Client: The target is an HPr domain-containing protein from an unclassified Geomicrobium, possibly just one domain of it. What is the site like?

Consultant: It combines nonpolar and polar side chains on helices with a neighboring loop and strand. The structures and binding effects here are all predictions, and none of the binders has been made or assayed.

Client: The target sequence is: MREAQIITIQLDENQTIFELSHCLSRYKSEVFVKKRVGGALYDVNLKSVLGLINLQLKNDDVVTVYAVGHDSREAVEAAVDFLS

The starting 71-residue minibinder, our initial reference, is: GPSPVEIVIERLMSYIPPSYSPRIRARARRFLRRRLAANREALAFLLRRLDDPDFLRREIASLIEIVRAQD

Structure prediction before any mutation:
């Protein structure tokens, strides 16, 4: 099963992006964010702290969040709630 | 004793399959040293997950992808 949403990133000062990788560990689905930078499309596993460091998500970035797995809807909803 | 950065680096490096070249391993170590020294929050979250093998394997997959893309 696959679910996807397009969102604008909005994290407040009380959130750390790295907590997201821990929060998503309860879901069996793999969860990703796609971000276009110039002409390139980057695709990063949200369960990975190192992936998140490398992508450098910022507020106002427009990204696609998607997940693949049996609980993909719940996983996408959780990631979207965290990120927006 | 070893610094928190060194603890995380050695733990992650131990999960890299032996088939990866010395060049890939050296780039992985350099990336980790630079990024973890610069990001105390990321370091703290990694330190809390060092006993989770599935997490560490996922981190290694990301690390390898990152260092290969830098070429």
């Amino acid at each position: 099963m696959r679910e996807a949403q397009i969102i604008t990133i909005q994290l407040d000062e009380n959130q750390t992006i790295f907590e997201l990788s821990h929060c998503l560990s309860r879901y069996k689905s793999e969860v990703f964010v796609k971000k276009r930078v110039g002409g390139a499309l980057y695709d990063v596993n949200l369960k990975s702290v190192l992936g998140l460091i490398n992508l450098q998500l910022k507020n106002d970035d427009v990204v696609t969040v998607y997940a693949v797995g049996h609980d993909s809807r719940e996983a996408v909803e959780a990631a979207v709630d965290f990120l927006s | 004793g070893p610094s928190p950065v060194e603890i995380v680096i050695e733990r992650l490096m131990s999960y890299i399959p032996p088939s990866y070249s010395p060049r890939i391993r050296a780039r992985a170590r350099r990336f980790l040293r630079r990024r973890l020294a610069a990001n105390r929050e990321a370091l703290a979250f990694l330190l809390r997950r060092l006993d989770d093998p599935d997490f560490l394997r996922r981190e290694i997959a990301s690390l390898i992808e990152i260092v290969r893309a830098q070429d």

What does E41Y/F45H do? In binder helix 3, Glu41 touches target Phe18, and Phe45 touches target Thr16, Phe18 and Glu19.

Consultant: Predicted affinity is higher, and this design becomes the reference. Tyr41 reaches target Gln15 as well as Phe18, while His45 keeps Phe18 and hydrogen-bonds to Glu19. Elsewhere, binder Phe31 meets target Asn54, and binder Arg49 hydrogen-bonds to target Ser21. Rings with polar groups probably suit this mixed surface, though neither swap can be credited alone.

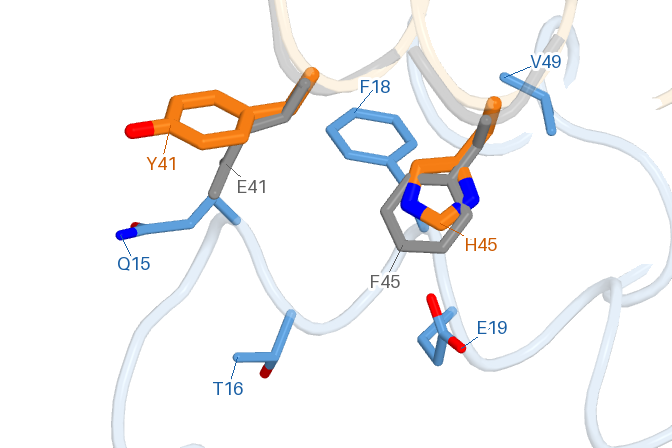
E41Y/F45H beside target Gln15, Phe18 and Glu19, with old side chains gray, new ones orange and target residues blue. Only one of the repeated predictions is pictured each time, with dashes for its possible hydrogen bonds; the discussion ignores those that don't recur across predictions.

Client: What about R49F/R58K? Binder Arg49 contacts target Ser21 and His22. Arg58, in binder helix 4, forms a salt bridge with target Glu30 and lies against Asn45 and the similarly charged Lys47.

Consultant: It is a much poorer predicted binder. Phe49 keeps only His22, Lys58 keeps only Lys47, and binder Ala42 loses target Ile53. Phenylalanine cannot make the hydrogen bond to Ser21, which may contribute.

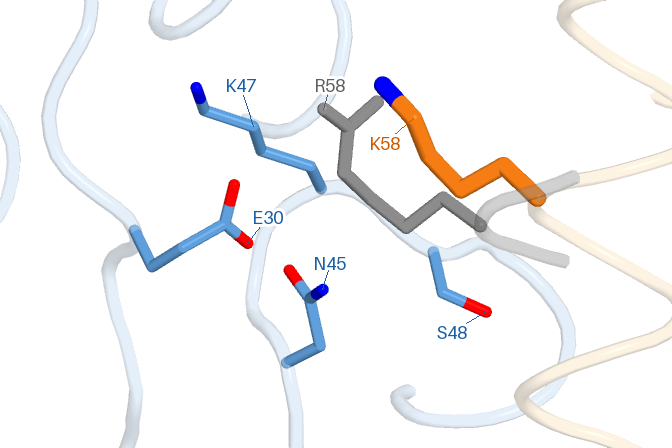
R58K near target Glu30, Asn45 and Lys47.

Client: And R58K/E59W? Next to Arg58 and its salt bridge, binder Glu59 rests on target Ser48, Val49 and Leu50, hydrogen-bonding to the serine and the backbone of the other two.

Consultant: Predicted affinity is far lower. No reliable binding arrangement emerges, so new contacts are unknown. Tryptophan probably cannot replace a carboxylate that accepts backbone hydrogen bonds.

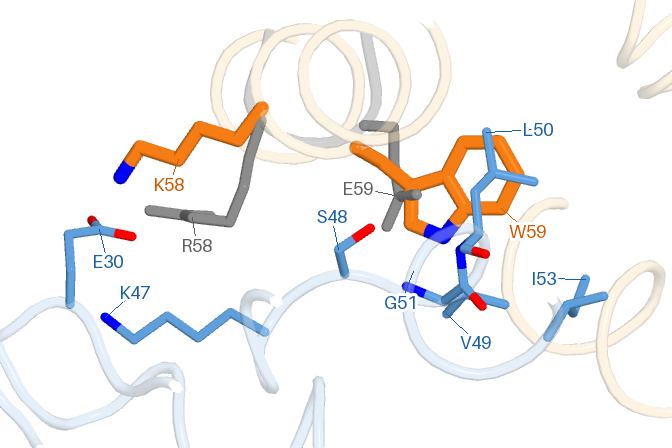
R58K/E59W overlaid on the reference pose, near target Glu30, Ser48, Val49 and Leu50.

Client: How does R58N/S62Y fare? Binder Arg58 contacts target Glu30, Asn45 and Lys47, and binder Ser62 hydrogen-bonds to target Ser48.

Consultant: The predicted effect is negative. Asn58 only grazes the target. Tyr62 covers target Val44, Ser48, Leu50 and Gly51 without the hydrogen bond, while binder Phe31 and Ile66 lose target Asn54. The large ring may displace neighboring contacts.

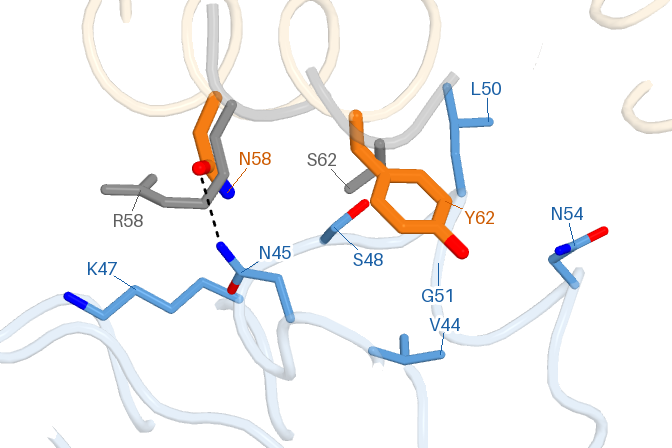
R58N/S62Y near target Val44, Lys47, Ser48 and Gly51.

Client: What happens with Y41N/E59I? Binder Tyr41 touches target Gln15 and Phe18, and binder Glu59 bonds to the target's Ser48–Leu50 stretch.

Consultant: This is a far poorer predicted binder, with no dependable placement on the target. Isoleucine's side chain cannot hydrogen-bond, a plausible cause, although losing the tyrosine ring may also matter.

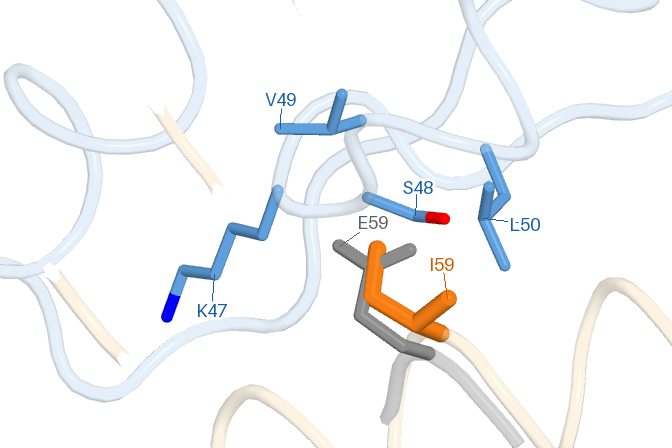
E59I overlaid on the reference pose, beside target Ser48, Val49 and Leu50.

Client: And R35K/E59D? Arg35, in binder helix 2, leans on target Ile53, while Glu59 has those same hydrogen bonds.

Consultant: Predicted affinity is lower. Both new residues keep the old contacts, but binder Arg49 loses its bond to target Ser21. Perhaps the shorter aspartate shifts the binder to reach its partners.

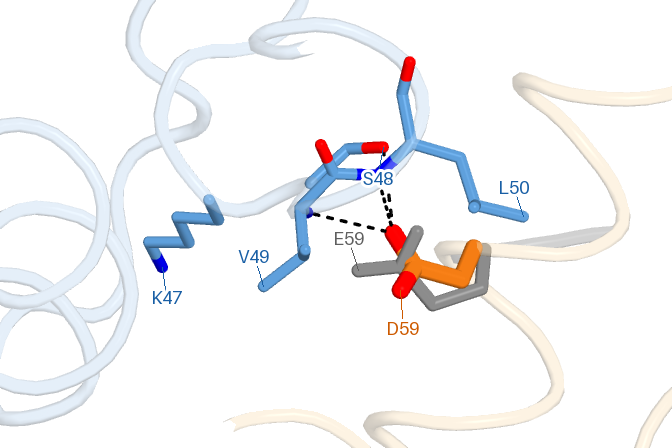
E59D beside target Ser48, Val49 and Leu50.

Client: What of S62D/I66M? In binder helix 4, Ser62 bonds to target Ser48 and Ile66 touches target Asn54.

Consultant: The predicted effect is strongly negative. Asp62 keeps the bond, and Met66 touches target Leu50, Gly51 and Asn54, so the contacts don't explain it. A second negative charge near binder Glu59 could be costly.

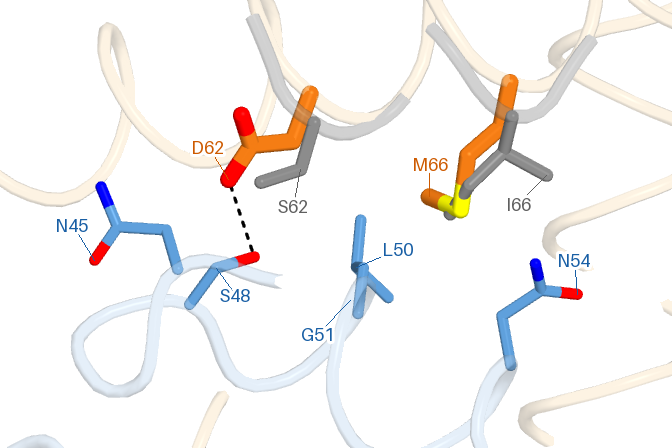
S62D/I66M near target Ser48, Leu50, Gly51 and Asn54.

Client: How about L63A/E65D? Binder Leu63 sits against target Leu50, and binder Glu65 has no lasting target contact.

Consultant: That design is a much poorer predicted binder. Ala63 hardly reaches Leu50, and Asp65 makes no stable contact. Binder Phe31 also loses target Asn54, and binder Tyr41 loses target Gln15. Reduced nonpolar packing is a likely cause, and aspartate may weaken the helix.

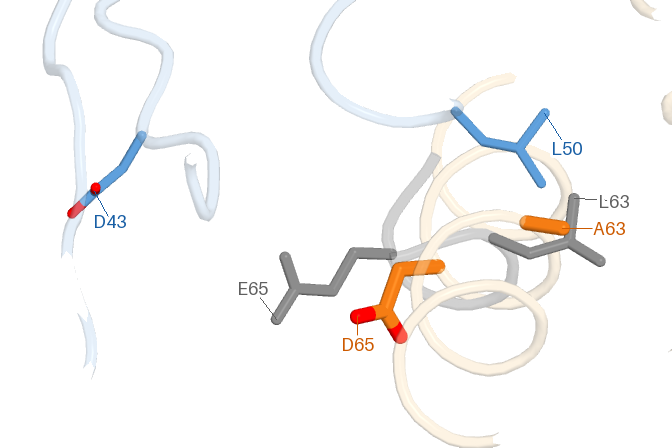
L63A/E65D with target Asp43 and Leu50.

Client: And R58I/S62Q? Binder Arg58 pairs with target Glu30 beside Asn45 and Lys47, and binder Ser62 bonds to target Ser48.

Consultant: It is a better predicted binder, and both swaps join the reference. Ile58 rests on target Lys47 and Ser48. Gln62 hydrogen-bonds to the target's Asn45 backbone and touches Ser48 and Gly51. The salt bridge thus appears dispensable here. Relieving repulsion with Lys47 while keeping packing may help, as may glutamine's longer, uncharged reach.

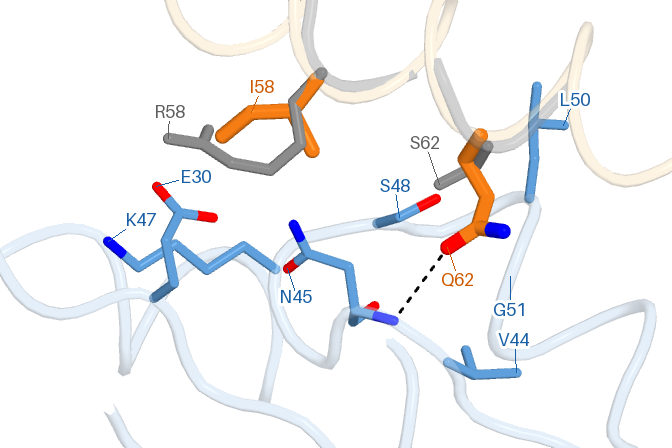
R58I/S62Q near target Asn45, Lys47, Ser48 and Gly51.

Client: What does R35Q/F55M do? Binder Arg35 touches target Ile53, and Phe55, in binder helix 4, touches target Val49.

Consultant: Predicted affinity is lower than the new reference's. Gln35 keeps Ile53, but Met55 meets target Lys47 instead of Val49. Binder Gln62 shifts its packing from target Gly51 to Asn45, and contacts with target His22 and Asn54 disappear. Uncovering the nonpolar Val49 may be part of the cost.

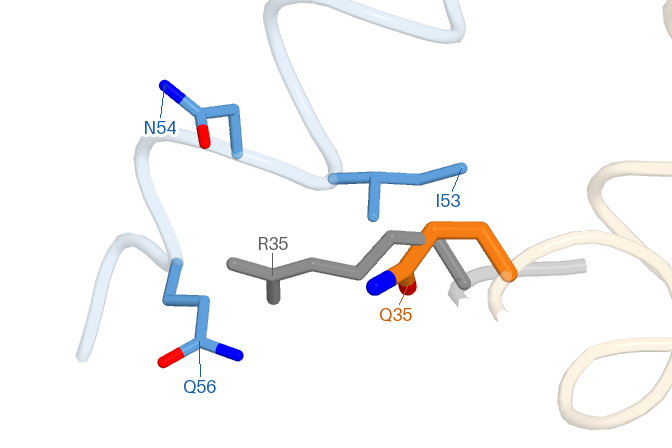
R35Q near target Ile53, Asn54 and Gln56.

Client: And L46F/L63M? Binder Leu46, in helix 3, touches target Val49, and binder Leu63 touches target Leu50.

Consultant: The pair has a large negative predicted effect. Both contacts persist and Phe46 adds Leu50, but binder Arg35 and Ala42 lose target Ile53, and binder Phe31 moves from target Asn54 to Leu50. Extra bulk may rearrange an already snug interface.

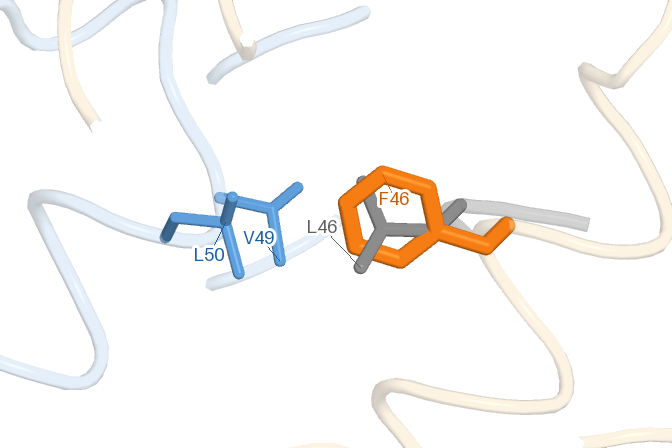
L46F beside target Val49 and Leu50.

Client: How does A42I/R49H fare? In binder helix 3, Ala42 touches target Phe18 and Ile53, and Arg49 contacts target Ser21 and His22.

Consultant: Predicted affinity is much lower. Ile42 trades Ile53 for target Val49, and His49 makes no lasting contact. Binder Asn39, Tyr41 and His45 also lose contacts, although binder Arg57 gains a salt bridge to target Glu30. Crowding at 42 and shorter reach at 49 could both contribute.

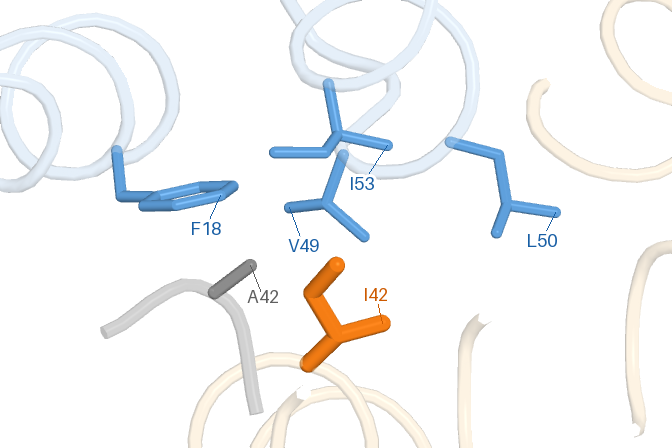
A42I among target Phe18, Val49 and Ile53.

Client: What about L32Y/H45I? Binder Leu32, in helix 2, touches target Leu50, and binder His45 lies on target Phe18 and Glu19.

Consultant: The result is a far poorer predicted binder. Those contacts remain, Ile45 adds target Val49, and binder Arg48 pairs with Glu19, while binder Phe31 loses target Asn54. The contacts offer no clear reason for so large a drop.

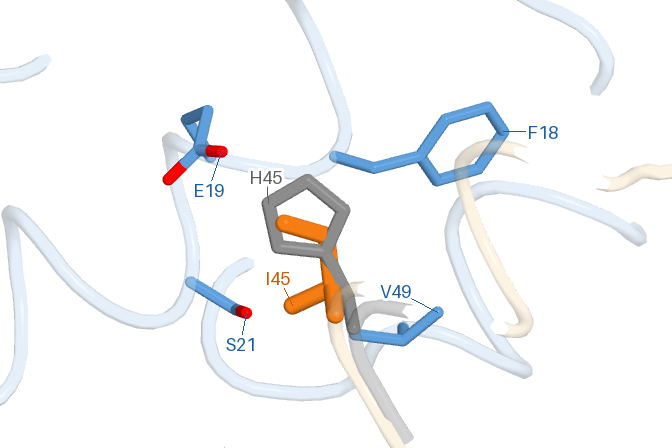
H45I near target Phe18, Glu19 and Val49.

Client: And Y41D/E59L? Binder Tyr41 covers target Gln15 and Phe18, and binder Glu59 bonds to target Ser48, Val49 and Leu50.

Consultant: The predicted effect is strongly negative, and the binder's placement is uncertain. As with tryptophan and isoleucine, leucine at 59 removes the hydrogen-bond acceptors, probably a shared cause, though each comes with a second swap.

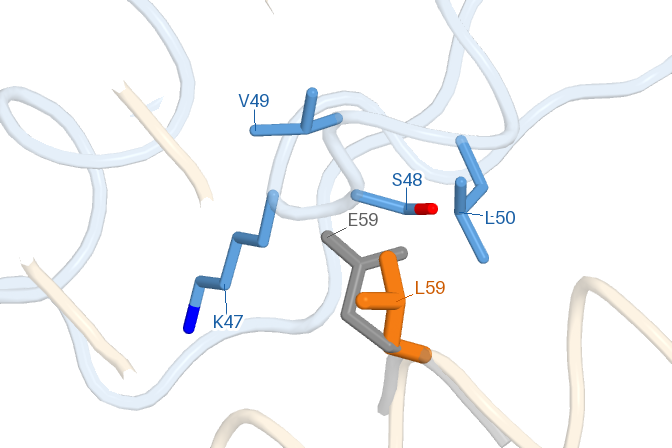
E59L overlaid on the reference pose, beside target Ser48, Val49 and Leu50.

Client: What happens with A42S/L63M? Binder Ala42 meets target Phe18 and Ile53, and binder Leu63 meets target Leu50.

Consultant: Predicted affinity is lower. Both positions keep their partners, and binder Phe31 adds Leu50, so contacts alone don't account for it. A hydroxyl may suit the nonpolar surroundings poorly, or flexible methionine may fit less well than leucine.

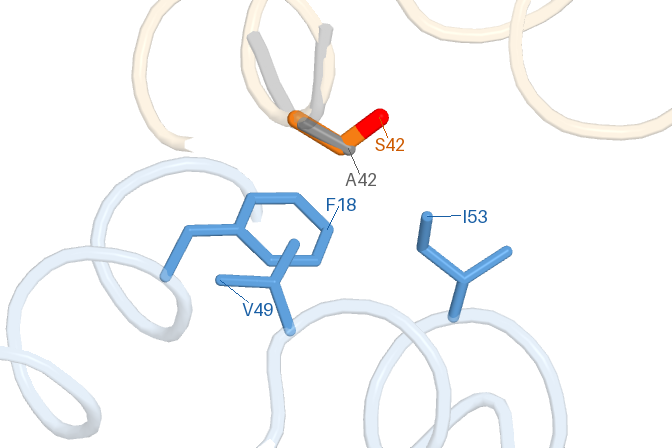
A42S among target Phe18, Val49 and Ile53.

Client: How about A42K/E59N? Again, binder Ala42 touches target Phe18 and Ile53, and binder Glu59 bonds to target Ser48–Leu50.

Consultant: It is a much poorer predicted binder. Lys42 keeps both partners and Asn59 keeps the hydrogen bonds, but it no longer packs against target Val49, and binder Asn39 loses Phe18. A short, neutral amide may hold that backbone less well, and lysine may crowd its nonpolar neighbors.

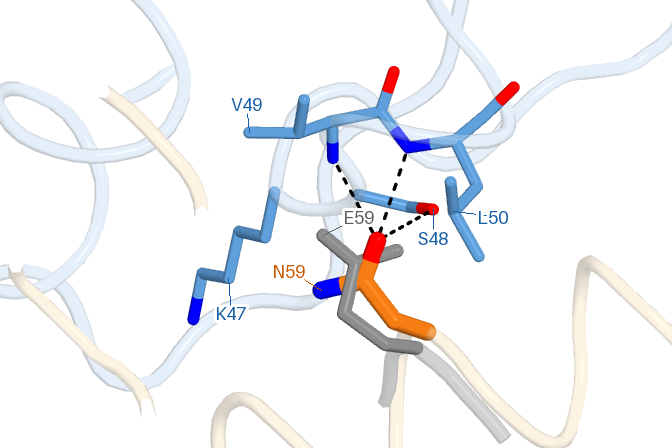
E59N beside target Ser48, Val49 and Leu50.

Client: And R49Y/F55L? Binder Arg49 contacts target Ser21 and His22, and binder Phe55 touches target Val49.

Consultant: The predicted effect is negative. Tyr49 finds no stable partner, and Leu55 merely brushes target Lys47. Binder His45 leaves target Phe18 and Glu19 for Val49, and binder Tyr41 loses target Gln15. Without arginine's hydrogen bond, helix 3 may slip.

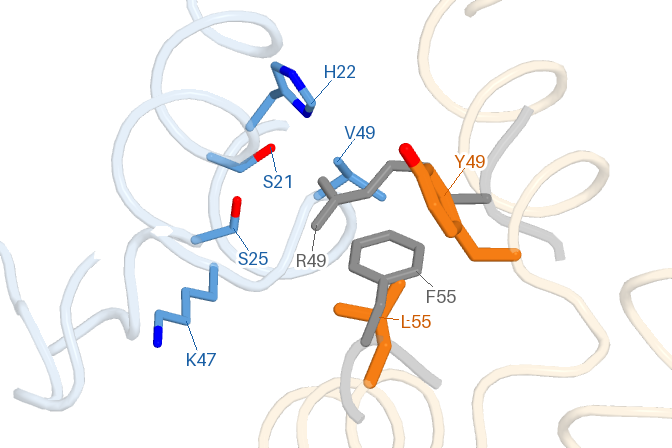
R49Y/F55L near target Ser21, His22, Lys47 and Val49.

Client: Which design is best overall?

Consultant: The one carrying E41Y/F45H/R58I/S62Q, a far better predicted binder than the start, with a confidently modelled interface. Its sequence is: GPSPVEIVIERLMSYIPPSYSPRIRARARRFLRRRLAANRYALAHLLRRLDDPDFLRIEIAQLIEIVRAQD

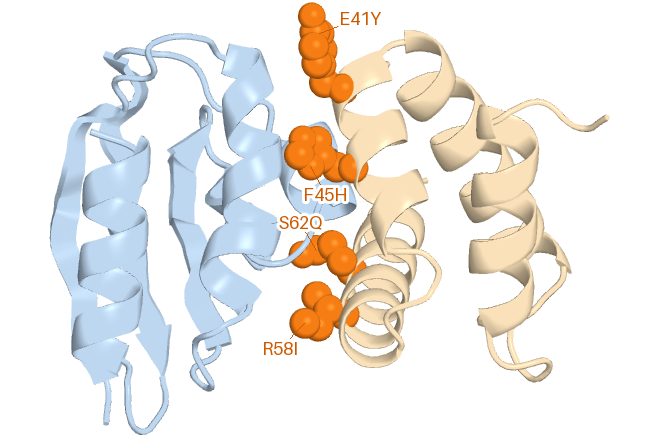
The whole complex, with the target pale blue, the binder pale orange and the E41Y/F45H/R58I/S62Q side chains as orange spheres.

Client: What does this target want from a binder?

Consultant: The predictions favor binder Glu59 hydrogen-bonding to target Ser48 and the Val49–Leu50 backbone, with binder Leu32, Leu46, Phe55 and Leu63 covering those two nonpolar side chains. In binder helix 3, they favor small Ala42 against target Phe18 and Ile53, polar rings at 41 and 45, and Arg49 reaching target Ser21. In helix 4, they favor nonpolar Ile58 beside target Lys47 and neutral Gln62 reaching the target's Asn45 backbone.

Because the swaps come in pairs, these single-position preferences are inferences. The predictions argue against replacing binder Glu59 or Arg49, enlarging Ala42, putting an acid or large ring at 62, or reshaping the nonpolar cluster, even where that adds contacts.